Scientist: The target is endoribonuclease YoeB: MRLVFENQGWEDYTSWLKNDRKMLVRINKLIEDVLRDPFTGIGKPEPLKFHLPGAWSRRIDDEHRLVYLVTDEEIIVLAARYHY

The starting antibody Fv, numbered sequentially along each chain, is: VH: DVQLQESGPSLVKPSQTLSLTCSVTGDSVASDLWSWIRKFPGNRLEYMGYVYLEDIIYYNPSLKSRISITRDTSKNQYYLDLNSVTTEDTATYYCANDNYNYWGQGTLVTVSA VL: DIVLTQSPATLSVTPGNSVSLSCRASQSVFAFLHWYQQKSHESPRLLIKAATDRISGIPSRFSGSGSGTDFTLSINSVETEDFGMYFCQQELLGPITFGGGTKLEIK

Predicted structure:
């Protein structure tokens, strides 16, 4: 399974290295778990159905979410900041 | 005002467990990221691991089967346990919050028979 | 594991001159590279995070540049207090690793 970042997802992800490294390590833990099983695990995985079909969300914290698409071959990170 | 201080034995025998304590003042071990880093003879550094929150722990894969990093929030301390040491584990051990540039002074641990 | 190769191993400089220290990664680490200083008998000190971002309190004569595999720490007008060891470190998703270091010494 390949890990892919769309532009917004990459901007969010790399911003945490500069702004708050603790958030980066939280996101890394979530990504590891998404790669293991995209649909179950830590962070309360939820489908975003009508808003973004095929996409899922996991909680980074109370304010921020990891949003990703699941395809047959890829996990595509769309966002890693703010609520969906 | 954040201060970190390592404590523990300076000499450990091969095959034993190296146990170190980091005492933290001025910040809480419960709410931040806390690391162990060591410097070998010859000036080589190794990032050993960190603890952050109850379920976010990083261990260097080269140490994964031997290392444990834990904390005691009531004492505001966090700990390094390194099992089955050899002479190759002789190093200066630092506790750190490297995100904010807070470091202990380092403690030299020698592993020898 | 991502290997970080620092060069030169030793760099001799007269105070007042400028120097550049090199760090090369075995594969792209994007901007996930940090620079540390360690003087004799002191703990390491983070100078630059994320390739370019100088840490608060670090003198402006220190700067970082590069991305991907090639990174540079520049010291403009070296002062006597700058002598010591310099290490790069990466933390892209895999094992966190350090380079082997560059010793900056007086010429």
């Amino acid at each position: 399974m390949r890990l892919v970042f769309e532009n917004q997802g990459w901007e969010d992800y790399t911003s945490w290295l500069k702004n708050d490294r603790k958030m980066l390590v939280r996101i890394n833990k979530l990504i590891e778990d998404v790669l293991r099983d995209p649909f179950t695990g830590i962070g309360k995985p939820e489908p975003l159905k009508f808003h973004l079909p095929g996409a899922w969300s996991r909680r980074i914290d109370d304010e921020h979410r990891l949003v990703y698409l699941v395809t047959d071959e890829e996990i595509i990170v769309l966002a890693a900041r703010y609520h969906y | 005002d954040v201060q970190l201080q390592e404590s523990g034995p300076s000499l450990v025998k091969p095959s034993q467990t190296l146990s170190l304590t980091c005492s933290v003042t001025g910040d809480s071990v419960a709410s931040d990221l806390w690391s162990w880093i060591r410097k070998f003879p010859g000036n080589r550094l190794e990032y050993m691991g960190y603890v952050y929150l109850e379920d976010i722990i990083y261990y260097n894969p080269s140490l994964k089967s031997r290392i444990s990093i834990t904390r005691d929030t009531s004492k505001n301390q966090y700990y390094l346990d390194l099992n089955s040491v050899t002479t190759e584990d002789t190093a200066t051990y630092y506790c750190a919050n490297d995100n904010y540039n807070y470091w202990g002074q380092g403690t030299l641990v020698t592993v020898s028979a | 594991d991502i290997v970080l190769t620092q060069s030169p191993a030793t760099l001799s400089v007269t105070p007042g001159n400028s120097v550049s220290l090199s760090c090369r990664a075995s594969q792209s680490v994007f901007a996930f590279l940090h620079w540390y200083q360690q003087k004799s008998h002191e703990s390491p000190r983070l100078l630059i995070k994320a390739a370019t971002d100088r840490i608060s309190g670090i003198p402006s004569r220190f700067s970082g540049s590069g991305s991907g595999t090639d990174f540079t720490l520049s010291i403009n007008s070296v002062e006597t207090e700058d002598f010591g060891m310099y290490f790069c470190q990466q933390e892209l998703l895999g094992p966190i690793t350090f380079g082997g270091g560059t010793k900056l010494e007086i010429k």

Colleague: All structures and binding outcomes here are computed predictions, not measurements.

Scientist: Rank light-chain A31V+F32Q+E91W against the starting design: which binds more strongly?

Colleague: The starting design, by a wide predicted margin. Its light-chain F32 nestles among target W10, Y13, T14, L17 and L24, E91 forms a salt bridge with target R21, and A31 grazes target L17. The mutant cannot be placed reliably. Losing both an aromatic anchor and a charge pair is a plausible cause.

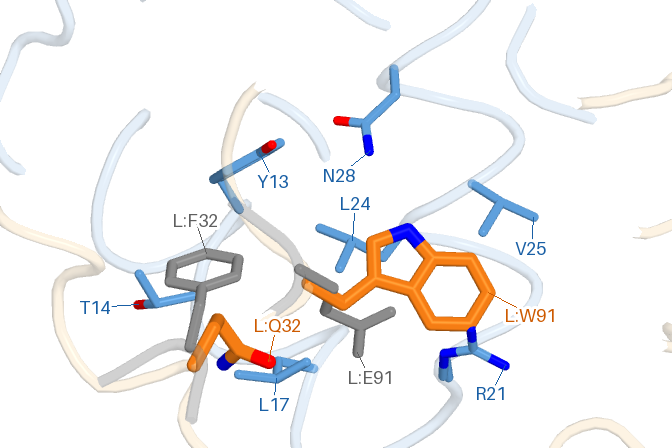
Light-chain F32Q+E91W overlaid on the earlier pose near target Y13, L17 and R21, with old side chains gray, new ones orange and target residues blue. The close-ups each come from a single predicted structure, whose polar contacts are dashed; the text counts only contacts that most of the models share.

Scientist: Tell me whether heavy-chain Y52D+N99Y with light-chain F30Y affects binding.

Colleague: It seems to: predicted binding weakens sharply, and the pose becomes uncertain. Heavy-chain Y52 lies against target K22 and V25 and hydrogen-bonds to R26, a surface that a short aspartate probably cannot cover. The other mutations add bulk near target R21 and a hydroxyl near W10, so the cause stays open.

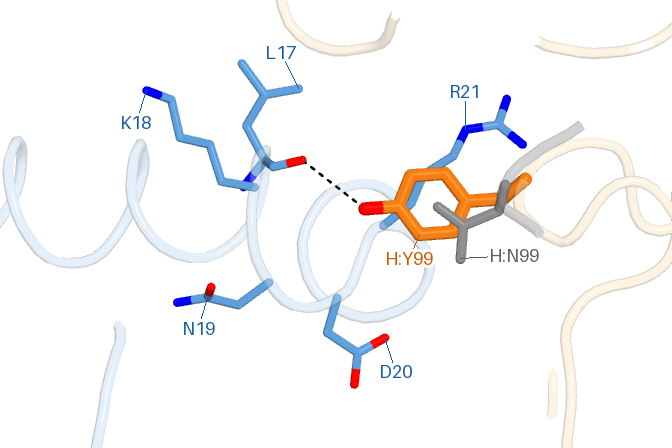
Heavy-chain N99Y beside target residues L17 through R21.

Scientist: With heavy-chain Y50D and light-chain D53S+L93M, would the complex be more or less stable?

Colleague: Much less stable, the model suggests, with no dependable pose. In the incumbent, heavy-chain Y50 touches target V25, while light-chain D53 and L93 touch target K18 and N28. Putting a charge beside valine and removing one beside lysine could both hurt.

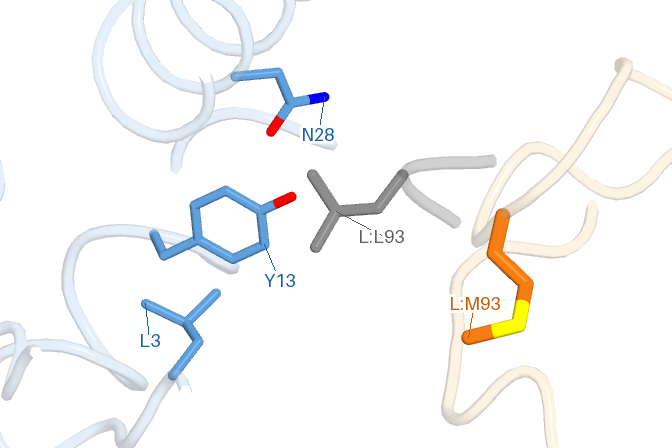
Light-chain L93M with target L3, Y13 and N28.

Scientist: Explain briefly how heavy-chain D98T+N99K changes binding.

Colleague: It severely erodes predicted binding. Both original residues only brush target R21, and the mutant's placement is unresolved. Removing an acid and adding a lysine makes this loop more positive, which may repel target R21 and K22.

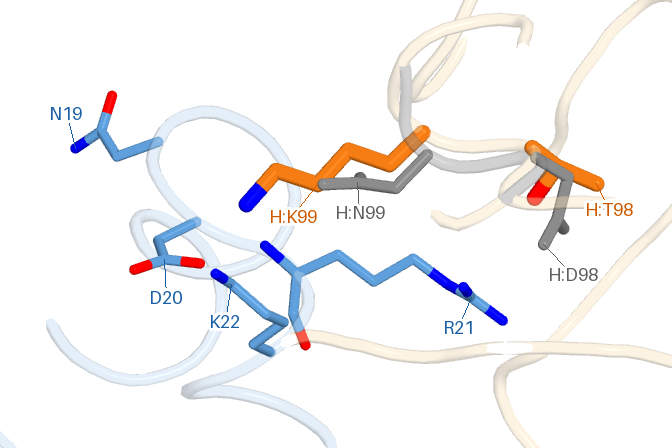
Heavy-chain D98T+N99K overlaid on the earlier pose near target R21 and K22.

Scientist: What consequence does light-chain F30L+L93I have?

Colleague: Predicted binding becomes far weaker. Light-chain F30 rests against target W10 and L93 against target N28, but the mutant finds no convincing pose. Both mutations keep hydrophobic character, so shape may matter: one removes a flat ring, and the other moves a branch toward the backbone.

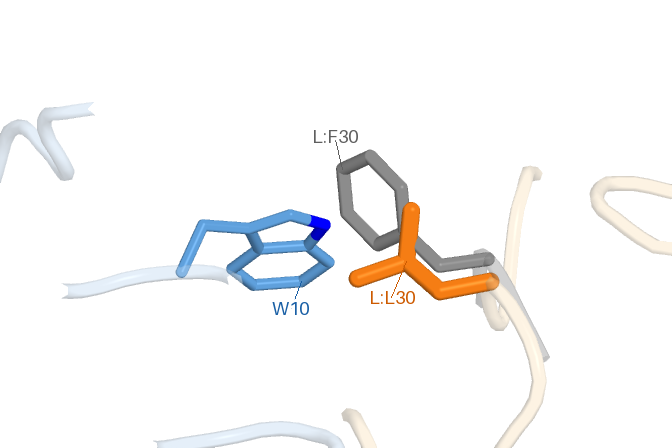
Light-chain F30L beside target W10.

Scientist: Which binds more strongly, the incumbent or heavy-chain D32P with light-chain D53P?

Colleague: The incumbent is predicted to be far stronger. Its heavy-chain D32 forms a salt bridge with target K22, and light-chain D53 lies against target K18. The mutant's pose is unclear, but proline removes both charges and could distort both loops.

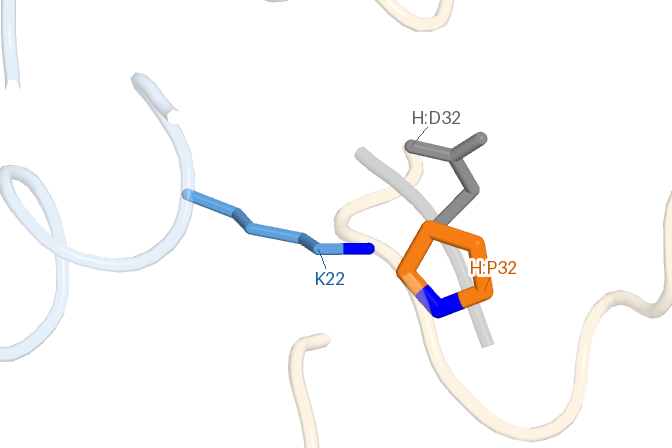
Heavy-chain D32P beside target K22.

Scientist: Does heavy-chain L53V with light-chain F32L affect binding?

Colleague: Apparently: modelled binding drops steeply, leaving no trustworthy pose. Heavy-chain L53 only skims target R26, whereas light-chain F32 spans the patch from target W10 to L24. The lost ring is the likelier cause, though this pair cannot establish that.

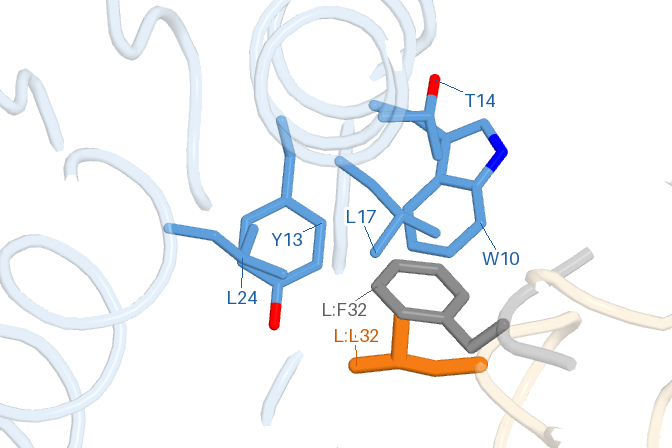
Light-chain F32L among target W10, Y13, T14, L17 and L24.

Scientist: Would heavy-chain N99D with light-chain A31E make the complex more or less stable?

Colleague: More stable, by prediction, and this mutant becomes the incumbent. Where heavy-chain N99 hardly reaches target R21, D99 presses against it and forms a salt bridge. Heavy-chain Y100 also gains a hydrogen bond to target K22, while light-chain E31 only grazes target T14 and L17. The new charge pair is an appealing explanation, but neither mutation appears alone.

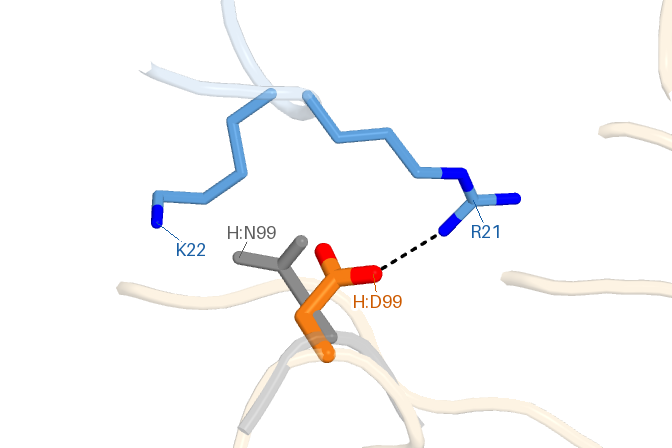
Heavy-chain N99D with target R21 and K22.

Scientist: How does heavy-chain D98S with light-chain P95V change binding?

Colleague: It boosts predicted binding, so both mutations carry forward. Heavy-chain D98 has only a glancing contact with target R21, while S98 makes a backbone hydrogen bond with it and touches target K22. Heavy-chain Y100 now engages target R21, and Y52 hydrogen-bonds to target R26, although Y52 and D32 lose some packing. Light-chain position 95 stays clear of the target, so any contribution there is presumably indirect.

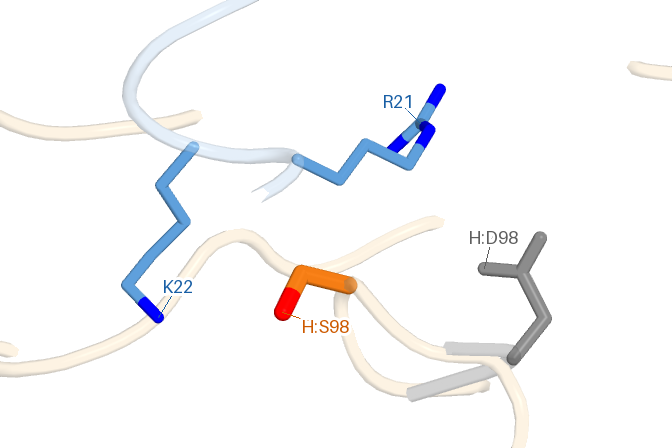
Heavy-chain D98S near target R21 and K22, with the old binder overlaid on the new pose.

Scientist: What follows from heavy-chain Y52S with light-chain F32Y?

Colleague: Binding is expected to become much weaker, and the pose is unsettled. Serine is probably too short to replace heavy-chain Y52 against target K22 and R26. Meanwhile, tyrosine brings a hydroxyl into the largely hydrophobic patch that light-chain F32 occupies. Either could be costly.

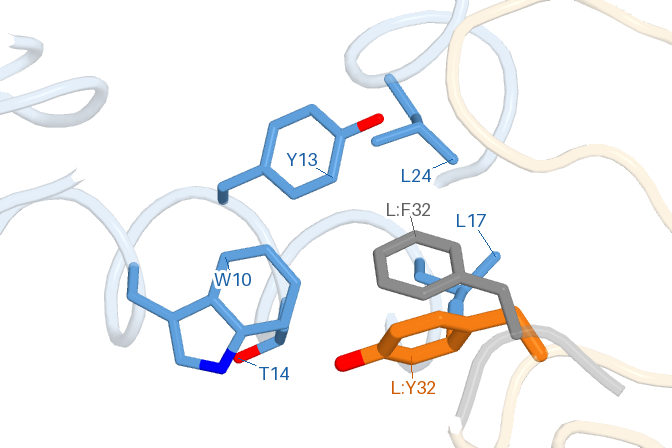
Light-chain F32Y among target W10, Y13, T14, L17 and L24.

Scientist: Rank heavy-chain Y52F+S98D+Y100T against the incumbent.

Colleague: The mutant is predicted to bind more strongly and takes over. Heavy-chain F52 gives up the hydrogen bond to target R26 but covers target V25 as well as K22. The restored D98 merely brushes target R21, and T100 loses the tyrosine's contacts with it. However, heavy-chain D99 now lies against target R21 and forms a salt bridge with K22, which heavy-chain D32 also touches more closely. Better packing and charge pairing may outweigh the lost hydrogen bonds.

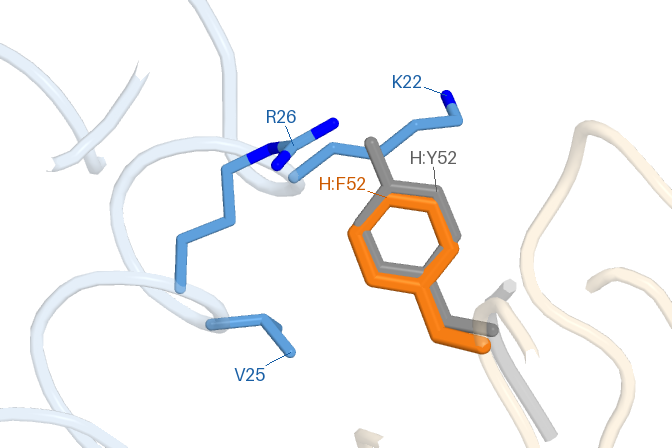
Heavy-chain Y52F with target K22, V25 and R26.

Scientist: Tell me whether heavy-chain D55G with light-chain F30D affects binding.

Colleague: It seems to: computed binding weakens greatly, and the mutant has no clear placement. Heavy-chain D55 sits at the fringe near target K29, and glycine removes its charge. At light-chain position 30, a small acid replaces the ring against target W10, probably a poor match for tryptophan.

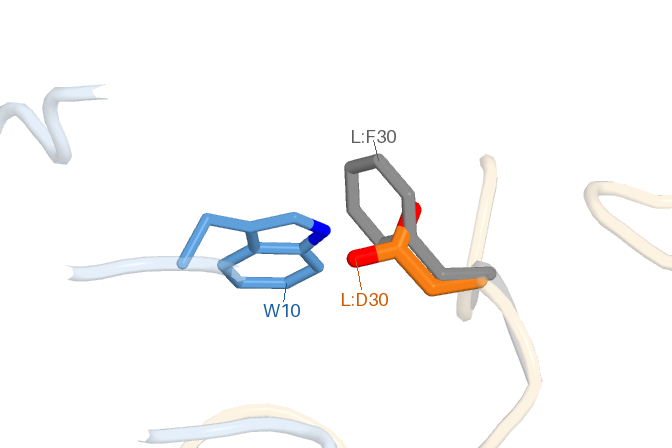
Light-chain F30D overlaid on the earlier pose beside target W10.

Scientist: If heavy-chain D99S and light-chain F32L+L93I went in, would stability rise or fall?

Colleague: It is predicted to fall a long way. Heavy-chain S99 hydrogen-bonds to target R21 but loses the salt bridge to K22. Light-chain L32 keeps target W10 and L17 while losing Y13, T14 and L24. Light-chain L93 by now lies against target L3, F5 and Y13, and isoleucine no longer reaches L3. All of these losses could contribute.

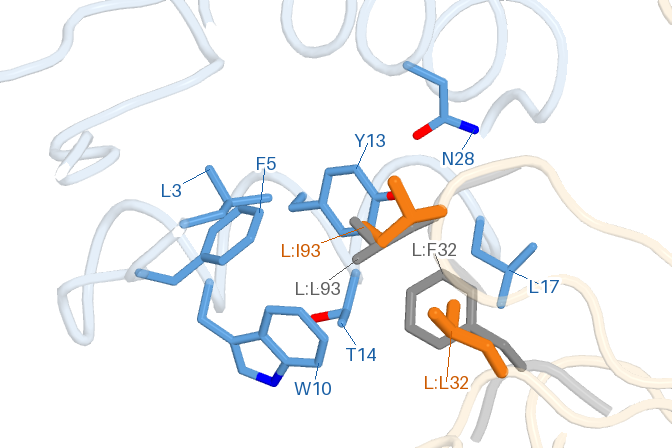
Light-chain F32L+L93I with target L3, F5, W10, Y13 and L17.

Scientist: How does heavy-chain L53G with light-chain G94A change binding?

Colleague: It erodes predicted binding. Heavy-chain position 53 loses its faint contact with target R26, yet light-chain A94 sits closer against target N28, and heavy-chain D98 gains a salt bridge to target R21. The contacts don't explain the decline; adding or removing glycine may alter the loops' preferred shapes.

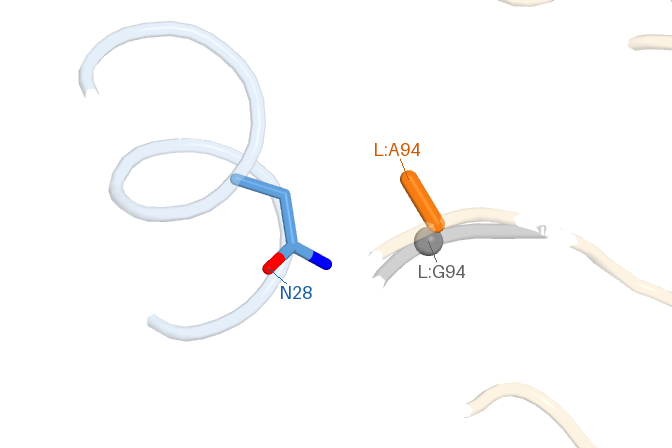
Light-chain G94A beside target N28.

Scientist: What consequence does light-chain E31Q+G94S have?

Colleague: Modelled binding becomes weaker. Light-chain Q31 touches target T14 just as E31 does in the incumbent. S94 loses glycine's marginal contact with target N28, while light-chain L93 gains a backbone hydrogen bond there. That gives no clear explanation, though the lost charge or glycine flexibility might matter.

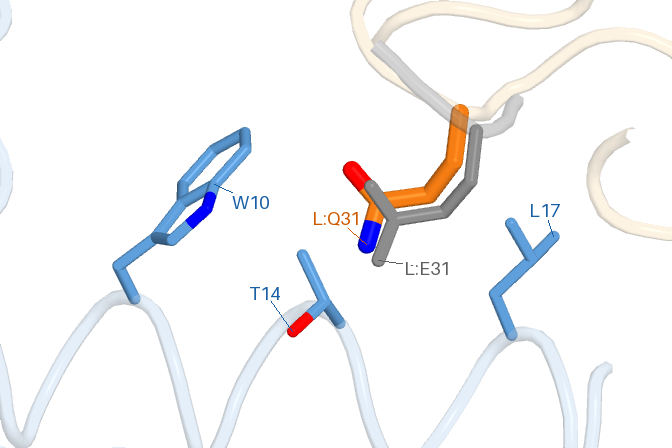
Light-chain E31Q with target W10, T14 and L17.

Scientist: Which binds more strongly, the incumbent or heavy-chain F52I with light-chain F30Y+D53A?

Colleague: The incumbent, by a large computed margin. Heavy-chain I52 still meets target K22 and V25, and light-chain Y30 still meets target W10. But light-chain A53 lets go of target K18, and heavy-chain D99 loses its salt bridge to target K22. Weaker pairing with these lysines may be responsible, although the retained contacts could also fit less well.

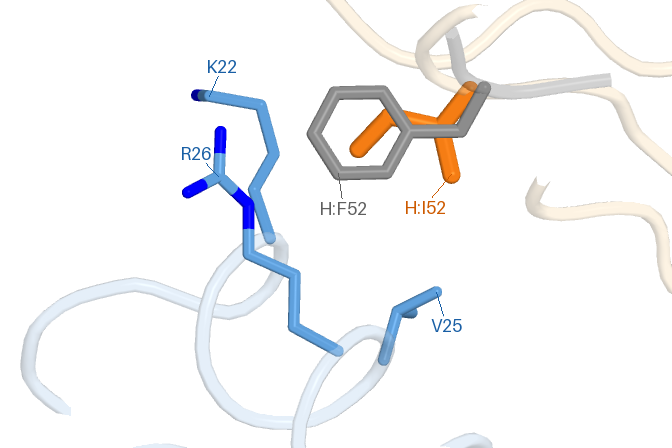
Heavy-chain F52I with target K22, V25 and R26.

Scientist: Does heavy-chain D32S with light-chain F32L affect binding?

Colleague: It seems to: predicted binding weakens markedly. Heavy-chain S32 loses the salt bridge to target K22, and light-chain L32 retains only target L17 from the phenylalanine's patch. Neighbors rearrange, with heavy-chain D98 pairing with target R21 and light-chain K49 losing its packing against target K18. Every mutant containing light-chain F32L fares badly, which suggests the ring matters, though other mutations always accompany it.

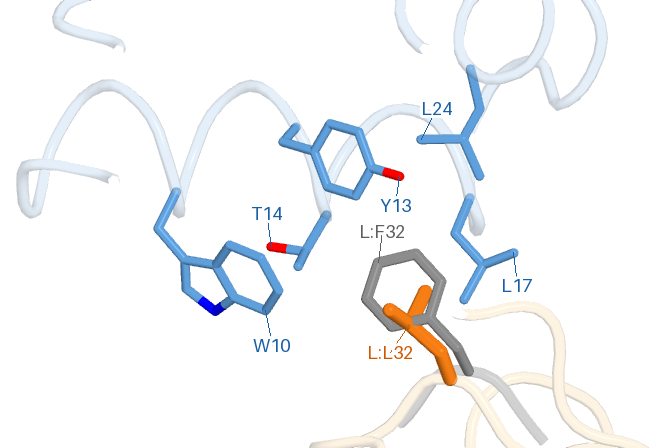
Light-chain F32L with target W10, Y13, T14, L17 and L24.

Scientist: Would the complex be more or less stable with heavy-chain Y50V+L53W?

Colleague: Far less stable in the prediction. Heavy-chain V50 falls short of target V25, which tyrosine reaches. W53 lies against target K22, whereas leucine only skims target R26. Despite some new contacts elsewhere, packing is lost at target L17, K18 and R21, so the changed bulk may shift how the antibody sits.

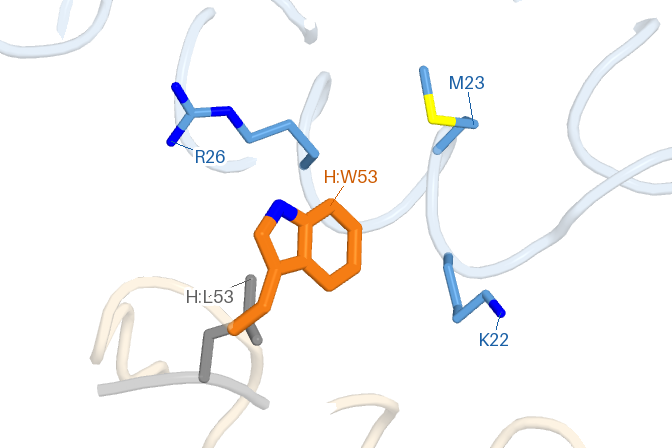
Heavy-chain L53W with target K22, M23 and R26.

Scientist: Which design comes out best overall?

Colleague: The one carrying heavy-chain Y52F+N99D+Y100T and light-chain A31E+P95V, with heavy-chain D98 restored. It has a confidently modelled interface and is predicted to bind far better than the start.

Its sequence is: VH: DVQLQESGPSLVKPSQTLSLTCSVTGDSVASDLWSWIRKFPGNRLEYMGYVFLEDIIYYNPSLKSRISITRDTSKNQYYLDLNSVTTEDTATYYCANDDTNYWGQGTLVTVSA VL: DIVLTQSPATLSVTPGNSVSLSCRASQSVFEFLHWYQQKSHESPRLLIKAATDRISGIPSRFSGSGSGTDFTLSINSVETEDFGMYFCQQELLGVITFGGGTKLEIK

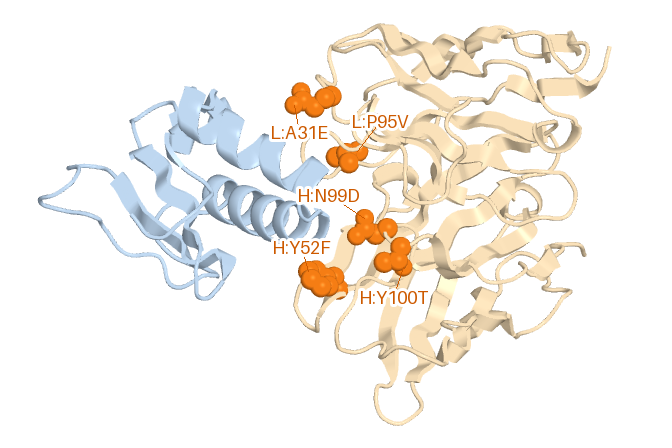
The final complex, with the target pale blue, the binder pale orange and side chains that differ from the start as orange spheres.

Scientist: So what does this target want from a binder?

Colleague: The predictions favor aromatic and aliphatic side chains on its hydrophobic patches, with acids beside its basic residues. Light-chain F32 covers target W10, Y13, T14, L17 and L24, light-chain F30 adds a ring against target W10, and light-chain L93 reaches target L3, F5 and Y13. Heavy-chain Y50 and F52 cover target V25, where the ring at 52 seems more useful than its hydroxyl.

For charge, they favor heavy-chain D32 and D99 at target K22, light-chain E91 at target R21, and light-chain D53 beside target K18. They disfavor shrinking the aromatics or making them more polar, neutralizing those acids, adding positive charge near target R21, and replacing light-chain G94. Since every mutant combines mutations, these single-position preferences remain inferences.